The target is an ASCH domain-containing protein from Enterobacterales.

Target sequence: MDSEIALFWLKIVQQHPELEGRIYHAEHFGTPGDLAQQLSELIVSGEKYATCGALDEYWHEGMTIPTAGYLTIVLDGHEKPVAAIETTQISLRRFRDVDAIFAAAEGEGDKSLAYWRQAHQAFFETSQLAIGKTFSEDMWLVCEHFRVLGVAETTTAPI

Starting minibinder sequence: RDADTENGYPASEVEALRKDPDIREVTLEQMFAEGGFSEAQKQSLRDAFEKSPNFFIFVRPEDAQ

Predicted starting complex, target first:
Amino acid sequence: MDSEIALFWLKIVQQHPELEGRIYHAEHFGTPGDLAQQLSELIVSGEKYATCGALDEYWHEGMTIPTAGYLTIVLDGHEKPVAAIETTQISLRRFRDVDAIFAAAEGEGDKSLAYWRQAHQAFFETSQLAIGKTFSEDMWLVCEHFRVLGVAETTTAPI
Amino acid sequence: RDADTENGYPASEVEALRKDPDIREVTLEQMFAEGGFSEAQKQSLRDAFEKSPNFFIFVRPEDAQ
Repeated sequence: MDSEIALFWLKIVQQHPELEGRIYHAEHFGTPGDLAQQLSELIVSGEKYATCGALDEYWHEGMTIPTAGYLTIVLDGHEKPVAAIETTQISLRRFRDVDAIFAAAEGEGDKSLAYWRQAHQAFFETSQLAIGKTFSEDMWLVCEHFRVLGVAETTTAPI
Repeated sequence: RDADTENGYPASEVEALRKDPDIREVTLEQMFAEGGFSEAQKQSLRDAFEKSPNFFIFVRPEDAQ
């Protein structure tokens, strides 16, 4: 039962009454565990306000391309809700065409384009192979910007 | 509040891309003309584009002058 997530959403609606009754999705970013934890912390801190995925992986998984207004409850590395976000902008561009501004918005590492390219090429090499494809710098990315609607109260809770 | 994003970073990214002489903003049909999309894939993108007014497509043409 995901009552913890539903309770968190109720708190978000208290701060954003216009969201009452809206559909949301609970997800983690990255792979389960340490990466999901790290990315969730970047979202909570405000350092990360963009993300991307491969267009052909969306299609392979039967997933709908996201649109502005899409609501996400961000889960940390322990599947606990830590933030609510709203997608605000979508851009399509090839991997080779990601610029330094978008890379910095993803918030990873030193926030440089060079770091972004290294990390995402490594990530997509694995994910592309899983769908029977090979990484290409010409592959299309679905690039998303988002805003934070709220964060969980700081967890002074023990580990 | 989105004041900083509307007056700041995400908006300035789109403006920066539009000013880059090596980058071209294109329509879905221009993207499709490059090939490699099934009709189902094209329709998926058309549906997403209709749902989101803040949806952009940027390319760097191989033979950009």

All structures and binding outcomes here are computed predictions, not laboratory measurements.

## Mutant 1: Phe55→Leu

Binding is modelled for Phe55→Leu, which neither helps nor hurts. On the binder's strand, Phe55 rests against target Ile90 and Leu92. Leucine keeps Ile90 and trades Leu92 for target Ile65, suggesting that either hydrophobic side chain can serve. The starting design remains the baseline, the best design so far.

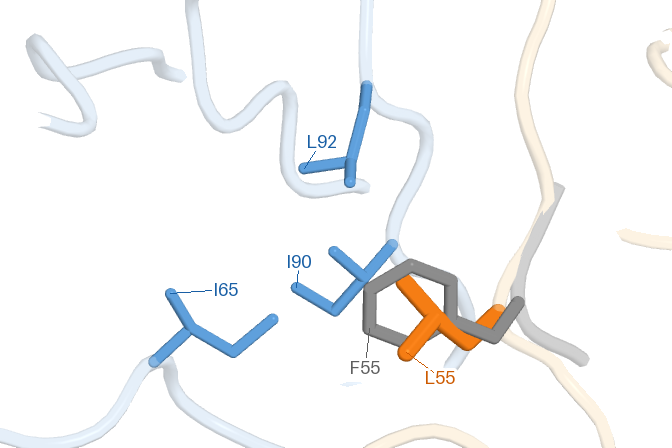
Phe55→Leu beside target Ile65, Ile90 and Leu92, with the old side chain gray, the new one orange and target residues blue. Each close-up shows one of several predicted models, with close polar atoms joined by dashes; some don't hold up in repeat predictions, and the text doesn't count them.

## Mutant 2: Asp2→Gln and Leu45→Phe

Asp2→Gln with Leu45→Phe yields a binder predicted to grip less firmly than the baseline. Loop position 2 has no lasting contact either way. In the binder's third helix, Phe45 keeps leucine's partners, target Leu55 and Trp59, and adds Ile65 and Leu92, but binder Ser44 and Ser52 lose hydrogen bonds. The larger ring may gain packing at its neighbors' expense.

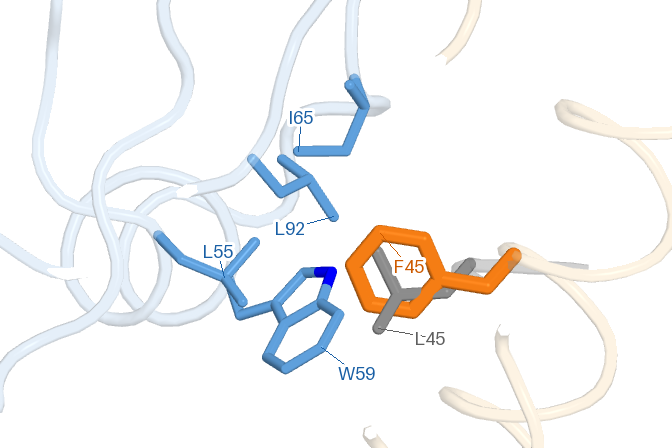
Leu45→Phe with target Leu55, Trp59, Ile65 and Leu92.

## Mutant 3: Phe37→Met

Given Phe37→Met, binding is expected to be essentially unaltered. The binder's loop phenylalanine touches target Trp59 and Trp140, whereas methionine retains only Trp59. An aromatic ring seems dispensable here, but the swap offers no gain and is set aside.

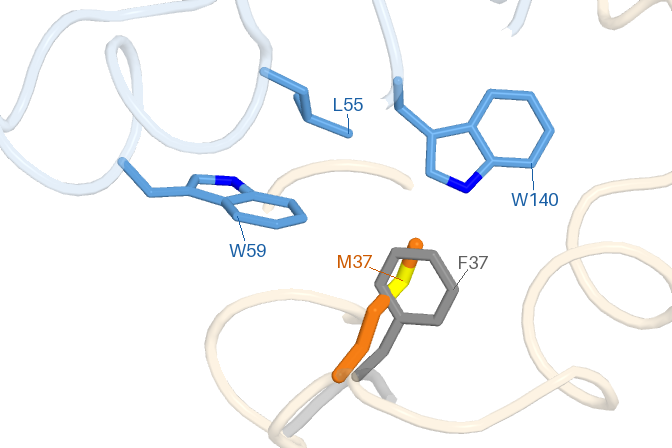
Phe37→Met with target Leu55, Trp59 and Trp140.

## Mutant 4: Gln41→Phe and Ile57→Lys

Together, Gln41→Phe and Ile57→Lys greatly weaken predicted affinity. In the baseline, Gln41 of the third helix lies against target Trp59, and strand residue Ile57 against target Leu92 and Trp140. The mutant cannot be placed reliably, so its contacts are unknown. Burying lysine's charge among nonpolar groups is a plausible cause, though either swap could be responsible.

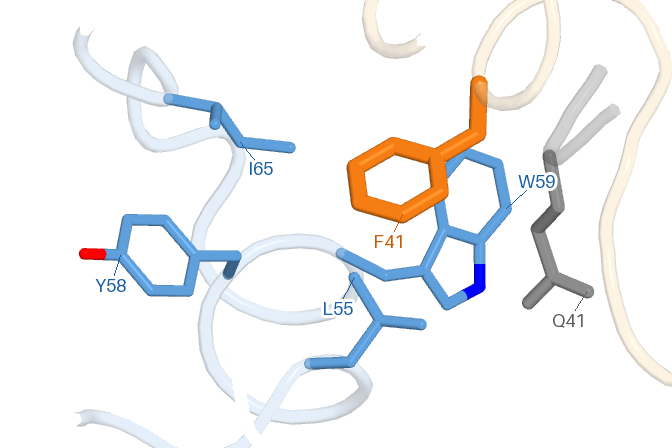
Gln41→Phe with target Leu55, Tyr58, Trp59 and Ile65.

## Mutant 5: Asp2→Ser

When Asp2→Ser is evaluated, predicted binding neither gains nor suffers. Neither side chain settles against the target, so the charge on this binder loop residue appears to matter little. The baseline stands.

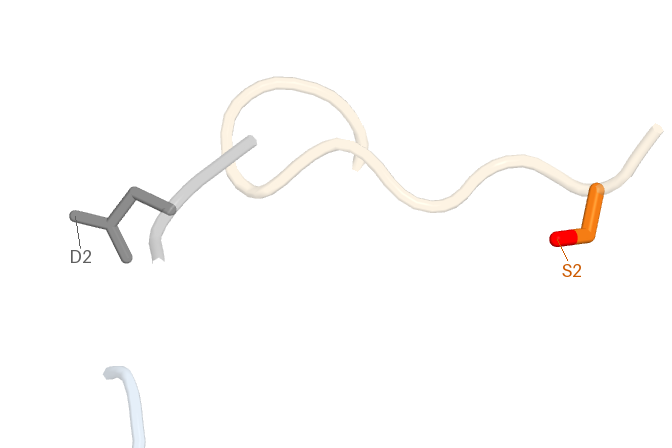
Asp2→Ser, with the old binder laid onto the new pose and no target residue close enough to draw.

## Mutant 6: Glu34→Leu and Ile57→Tyr

Glu34→Leu with Ile57→Tyr gives a far looser predicted grip, and no trustworthy bound arrangement emerges. Leucine cannot form the salt bridge that Glu34, in the binder's second helix, makes with target Arg94. Tyrosine may also be too bulky for isoleucine's place beside target Leu92 and Trp140. The two effects cannot be separated.

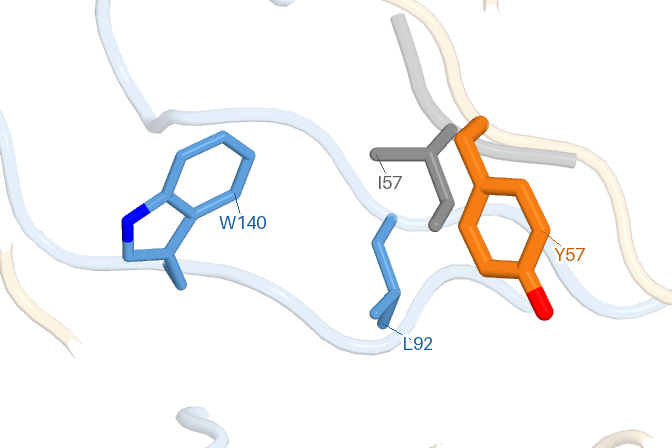
Ile57→Tyr with target Leu92 and Trp140.

## Mutant 7: Ser44→Gln and Phe56→Tyr

Given Ser44→Gln and Phe56→Tyr, binding is expected to improve. In the third helix, Gln44 preserves serine's hydrogen bond to target Trp59 and is long enough to lean on that residue too. Binder Tyr56, like phenylalanine, contacts target Gln89 and pairs its backbone with Ile90 and Leu92. The added packing may explain the gain, but neither swap is tested alone. Both enter the baseline.

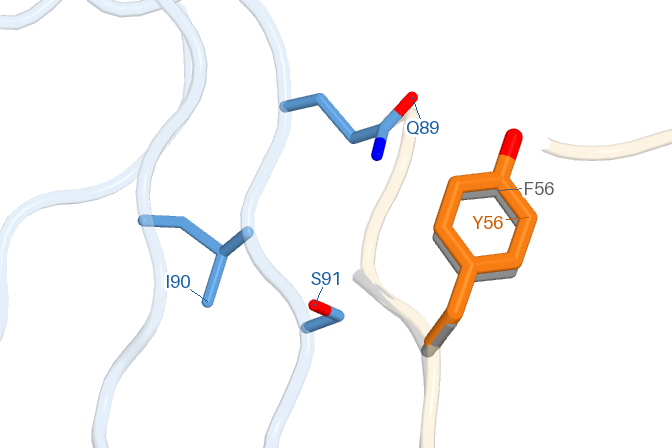
Phe56→Tyr with target Gln89, Ile90 and Ser91.

## Mutant 8: Met31→Val and Ala48→Thr

Met31→Val and Ala48→Thr leave computed affinity about as it is. In the second helix, Met31 spans target Leu92 and Trp140, while the shorter valine reaches only Trp140. Binder Thr48 merely grazes the target, although its third-helix neighbor Phe49 newly meets target Ile65, Thr67 and Ile90. Gains and losses may cancel, and neither swap is kept.

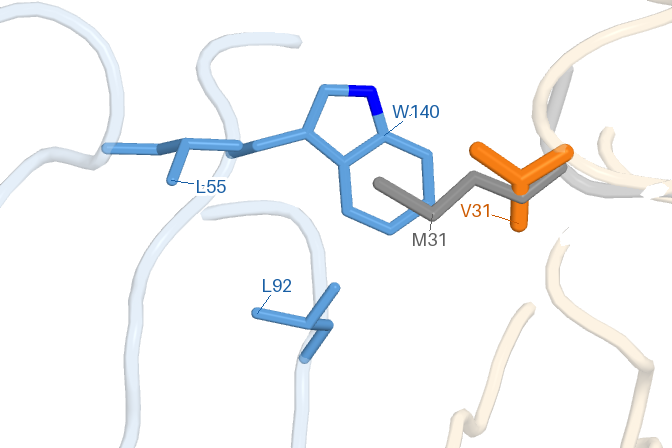
Met31→Val with target Leu55, Leu92 and Trp140.

## Mutant 9: Met31→Gly

Binding is modelled for Met31→Gly, which hurts it severely. Glycine loses target Leu92 and scarcely reaches Trp140, which also loses contact with binder Ile57. Since valine is tolerated in mutant 8, the likely requirement is some hydrophobic bulk here. Glycine's flexibility may also destabilize the helix.

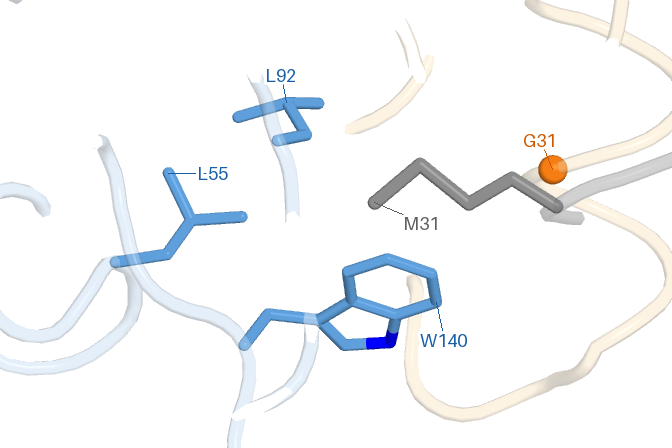
Met31→Gly with target Leu55, Leu92 and Trp140.

## Mutant 10: Leu17→Gln and Phe37→Trp

Leu17→Gln with Phe37→Trp yields a binder predicted to hold about as firmly as the baseline. In the first helix, Gln17 replaces glancing contacts with hydrogen bonds to target Gln89 and Arg93. Binder Trp37 keeps both target tryptophans and adds Leu55. However, binder Glu13 loses its packing against target Ile101 and its hydrogen bond to His145, perhaps offsetting the gains. The baseline stays.

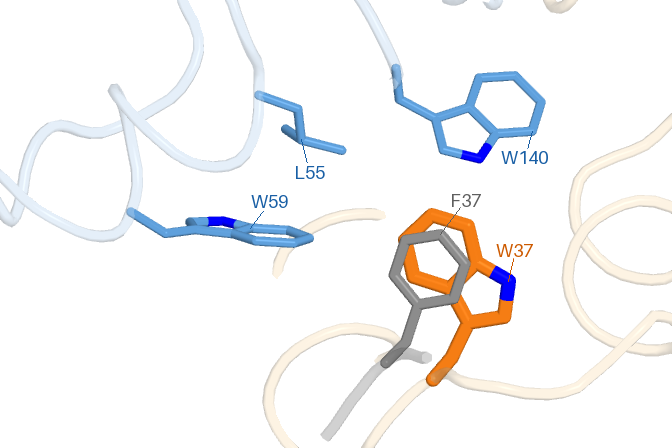
Phe37→Trp with target Leu55, Trp59 and Trp140.

## Mutant 11: Ala11→Ser and Val14→Ile

With Ala11→Ser and Val14→Ile, stronger binding is expected. Loop residue Ala11 has no stable partner, whereas serine hydrogen-bonds to target Gln89 through both backbone and side chain and sits against His145. In the first helix, Ile14 packs against the same Gln89, which valine only brushes. The swaps appear to secure this glutamine jointly, and both join the baseline.

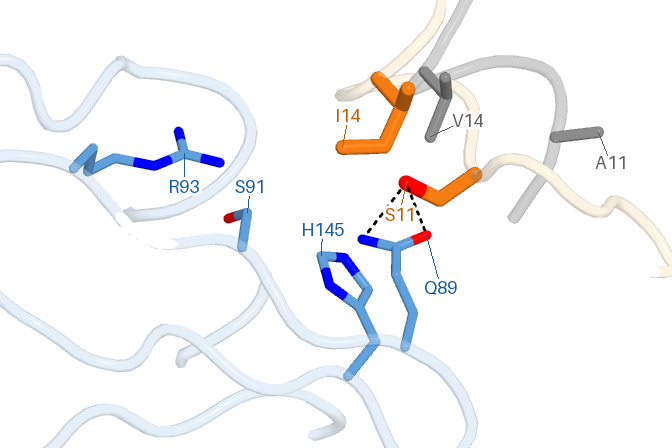
Ala11→Ser and Val14→Ile with target Gln89, Ser91, Arg93 and His145.

## Mutant 12: Ile57→Asn and Arg60→Leu

Ile57→Asn and Arg60→Leu sharply reduce predicted affinity. Binder Asn57 touches target Ser91 and exchanges hydrophobic contact with Leu92 for a hydrogen bond to its backbone. Loop residue Leu60 still meets target Asp97 but cannot make arginine's salt bridge. The binder shifts, breaking the hydrogen bonds from its Ser11 to target Gln89 and the salt bridge from its Glu13 to target Arg93. Either swap might set off this wider disruption.

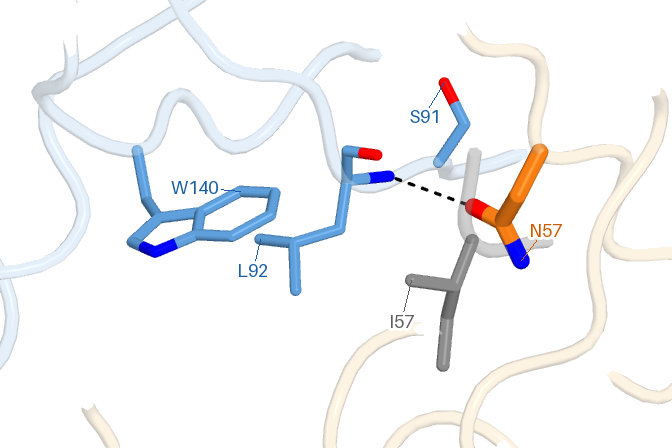
Ile57→Asn with target Ser91, Leu92 and Trp140.

## Mutant 13: Glu34→Gln

Binding is computed for Glu34→Gln, which helps it. The salt bridge to target Arg94 becomes a hydrogen bond. Meanwhile, binder Leu45 and Val59 gain packing against target Leu92 and Trp140, respectively, and binder Arg60 hydrogen-bonds to the backbone of target Arg96. A neutral amide may keep the polar link while costing less to remove from water. This mutant becomes the baseline.

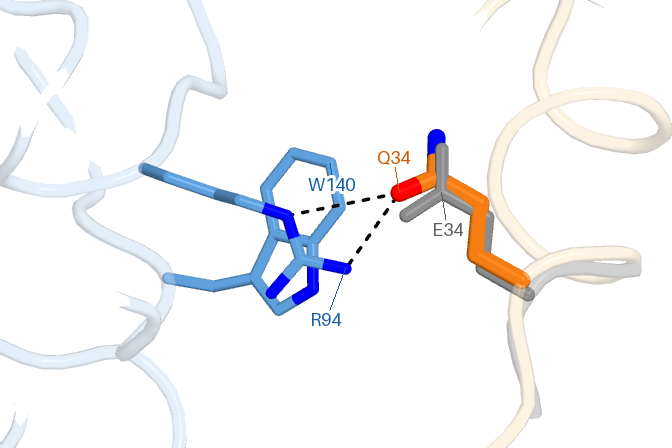
Glu34→Gln with target Arg94 and Trp140.

## Mutant 14: Asp4→Pro

Asp4→Pro leaves predicted affinity much as it is. Neither residue engages the target steadily, so this binder loop seems to accept proline's rigidity without profiting from it. The swap is not retained.

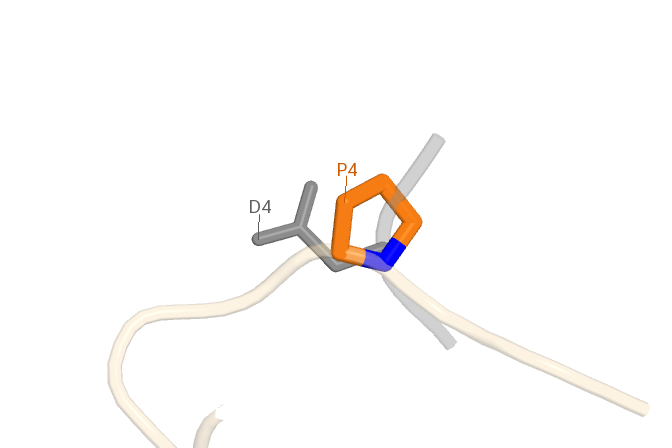
Asp4→Pro, with no target residue close enough to draw.

## Mutant 15: Tyr56→Trp and Arg60→Glu

Tyr56→Trp with Arg60→Glu yields a binder modelled to grip far less firmly. Trp56 preserves the strand pairing and contact with target Gln89, but loses Ser91. Binder Glu60 forms a salt bridge with target Arg96, yet sets a negative charge near Asp97, arginine's former partner. That repulsion, the bulkier ring or both may explain the loss.

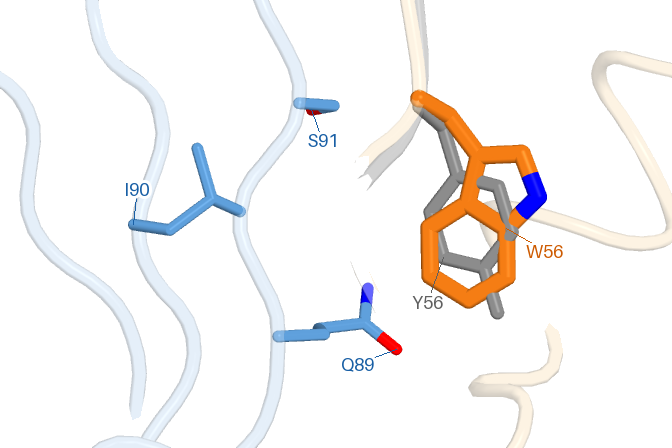
Tyr56→Trp with target Gln89, Ile90 and Ser91.

## Mutant 16: Ala3→Pro and Phe49→His

Given Ala3→Pro and Phe49→His, expected binding is about the same. Loop residue Pro3 picks up a contact with target Tyr49, while binder position 49, in the third helix, has no persistent partner before or after. Binder Ser52 loses its hydrogen bond to target Thr67. Neither swap is carried forward.

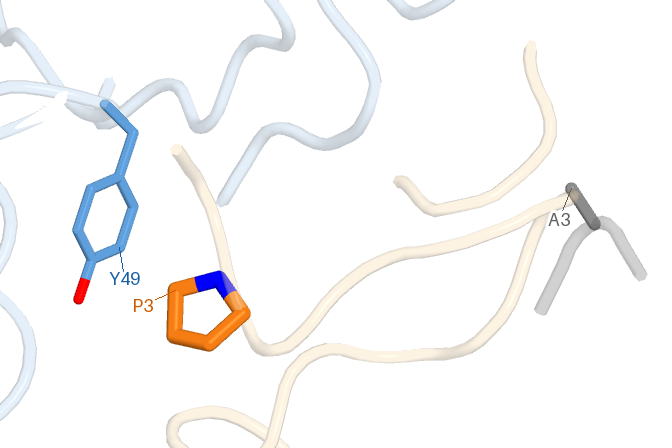
Ala3→Pro near target Tyr49, with the old binder laid onto the new pose.

## Mutant 17: Ile23→Met

Ile23→Met leaves modelled affinity essentially unchanged. Both side chains reach from a binder loop to target Asp97, and neither complements its charge, which may be why they perform alike. The baseline is kept.

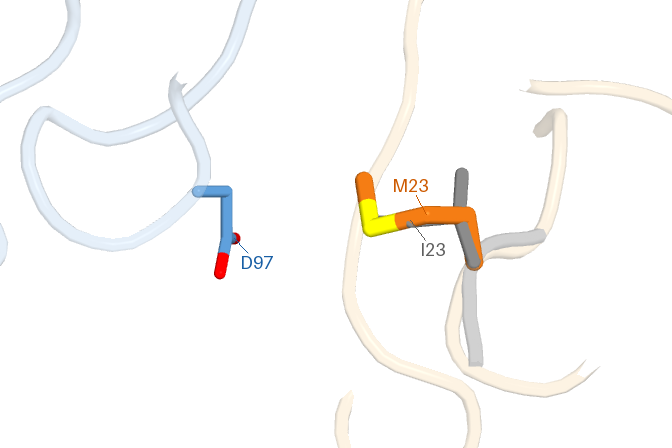
Ile23→Met with target Asp97.

## What the target wants

The best design is mutant 13, predicted to bind far better than the start and with a confidently modelled interface. It carries Ala11→Ser, Val14→Ile, Glu34→Gln, Ser44→Gln and Phe56→Tyr.

Final sequence: RDADTENGYPSSEIEALRKDPDIREVTLEQMFAQGGFSEAQKQQLRDAFEKSPNFYIFVRPEDAQ

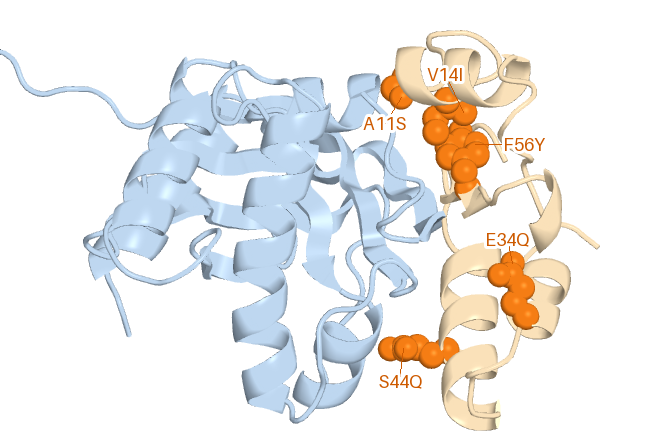
The final complex, with the target pale blue, the binder pale orange and side chains that differ from the start as orange spheres.

The predictions favor a binder whose residues 54 to 58 pair, backbone to backbone, with the target strand at Ile90 and Leu92. Alongside, binder Met31, Phe37, Leu45, Ile57 and Val59 cover the hydrophobic surface of target Leu55, Trp59, Leu92 and Trp140. Binder positions 31, 37 and 55 tolerate certain other hydrophobic side chains, whereas isoleucine is the safest choice at 57.

Around this core, the predictions favor binder Ser11 with Ile14 against target Gln89, and the combination of Gln44, at target Trp59, with Tyr56. They prefer neutral Gln34 facing target Arg94, and the best design retains salt bridges from binder Glu13 and Arg60 to target Arg93 and Asp97, respectively.

They disfavor glycine at binder position 31 and probably phenylalanine at 45. Lysine, tyrosine or asparagine at 57 and loss of Arg60 also look best avoided. Those warnings come from paired swaps, however, so the accompanying Phe41, Leu34 and Trp56 remain suspect as well.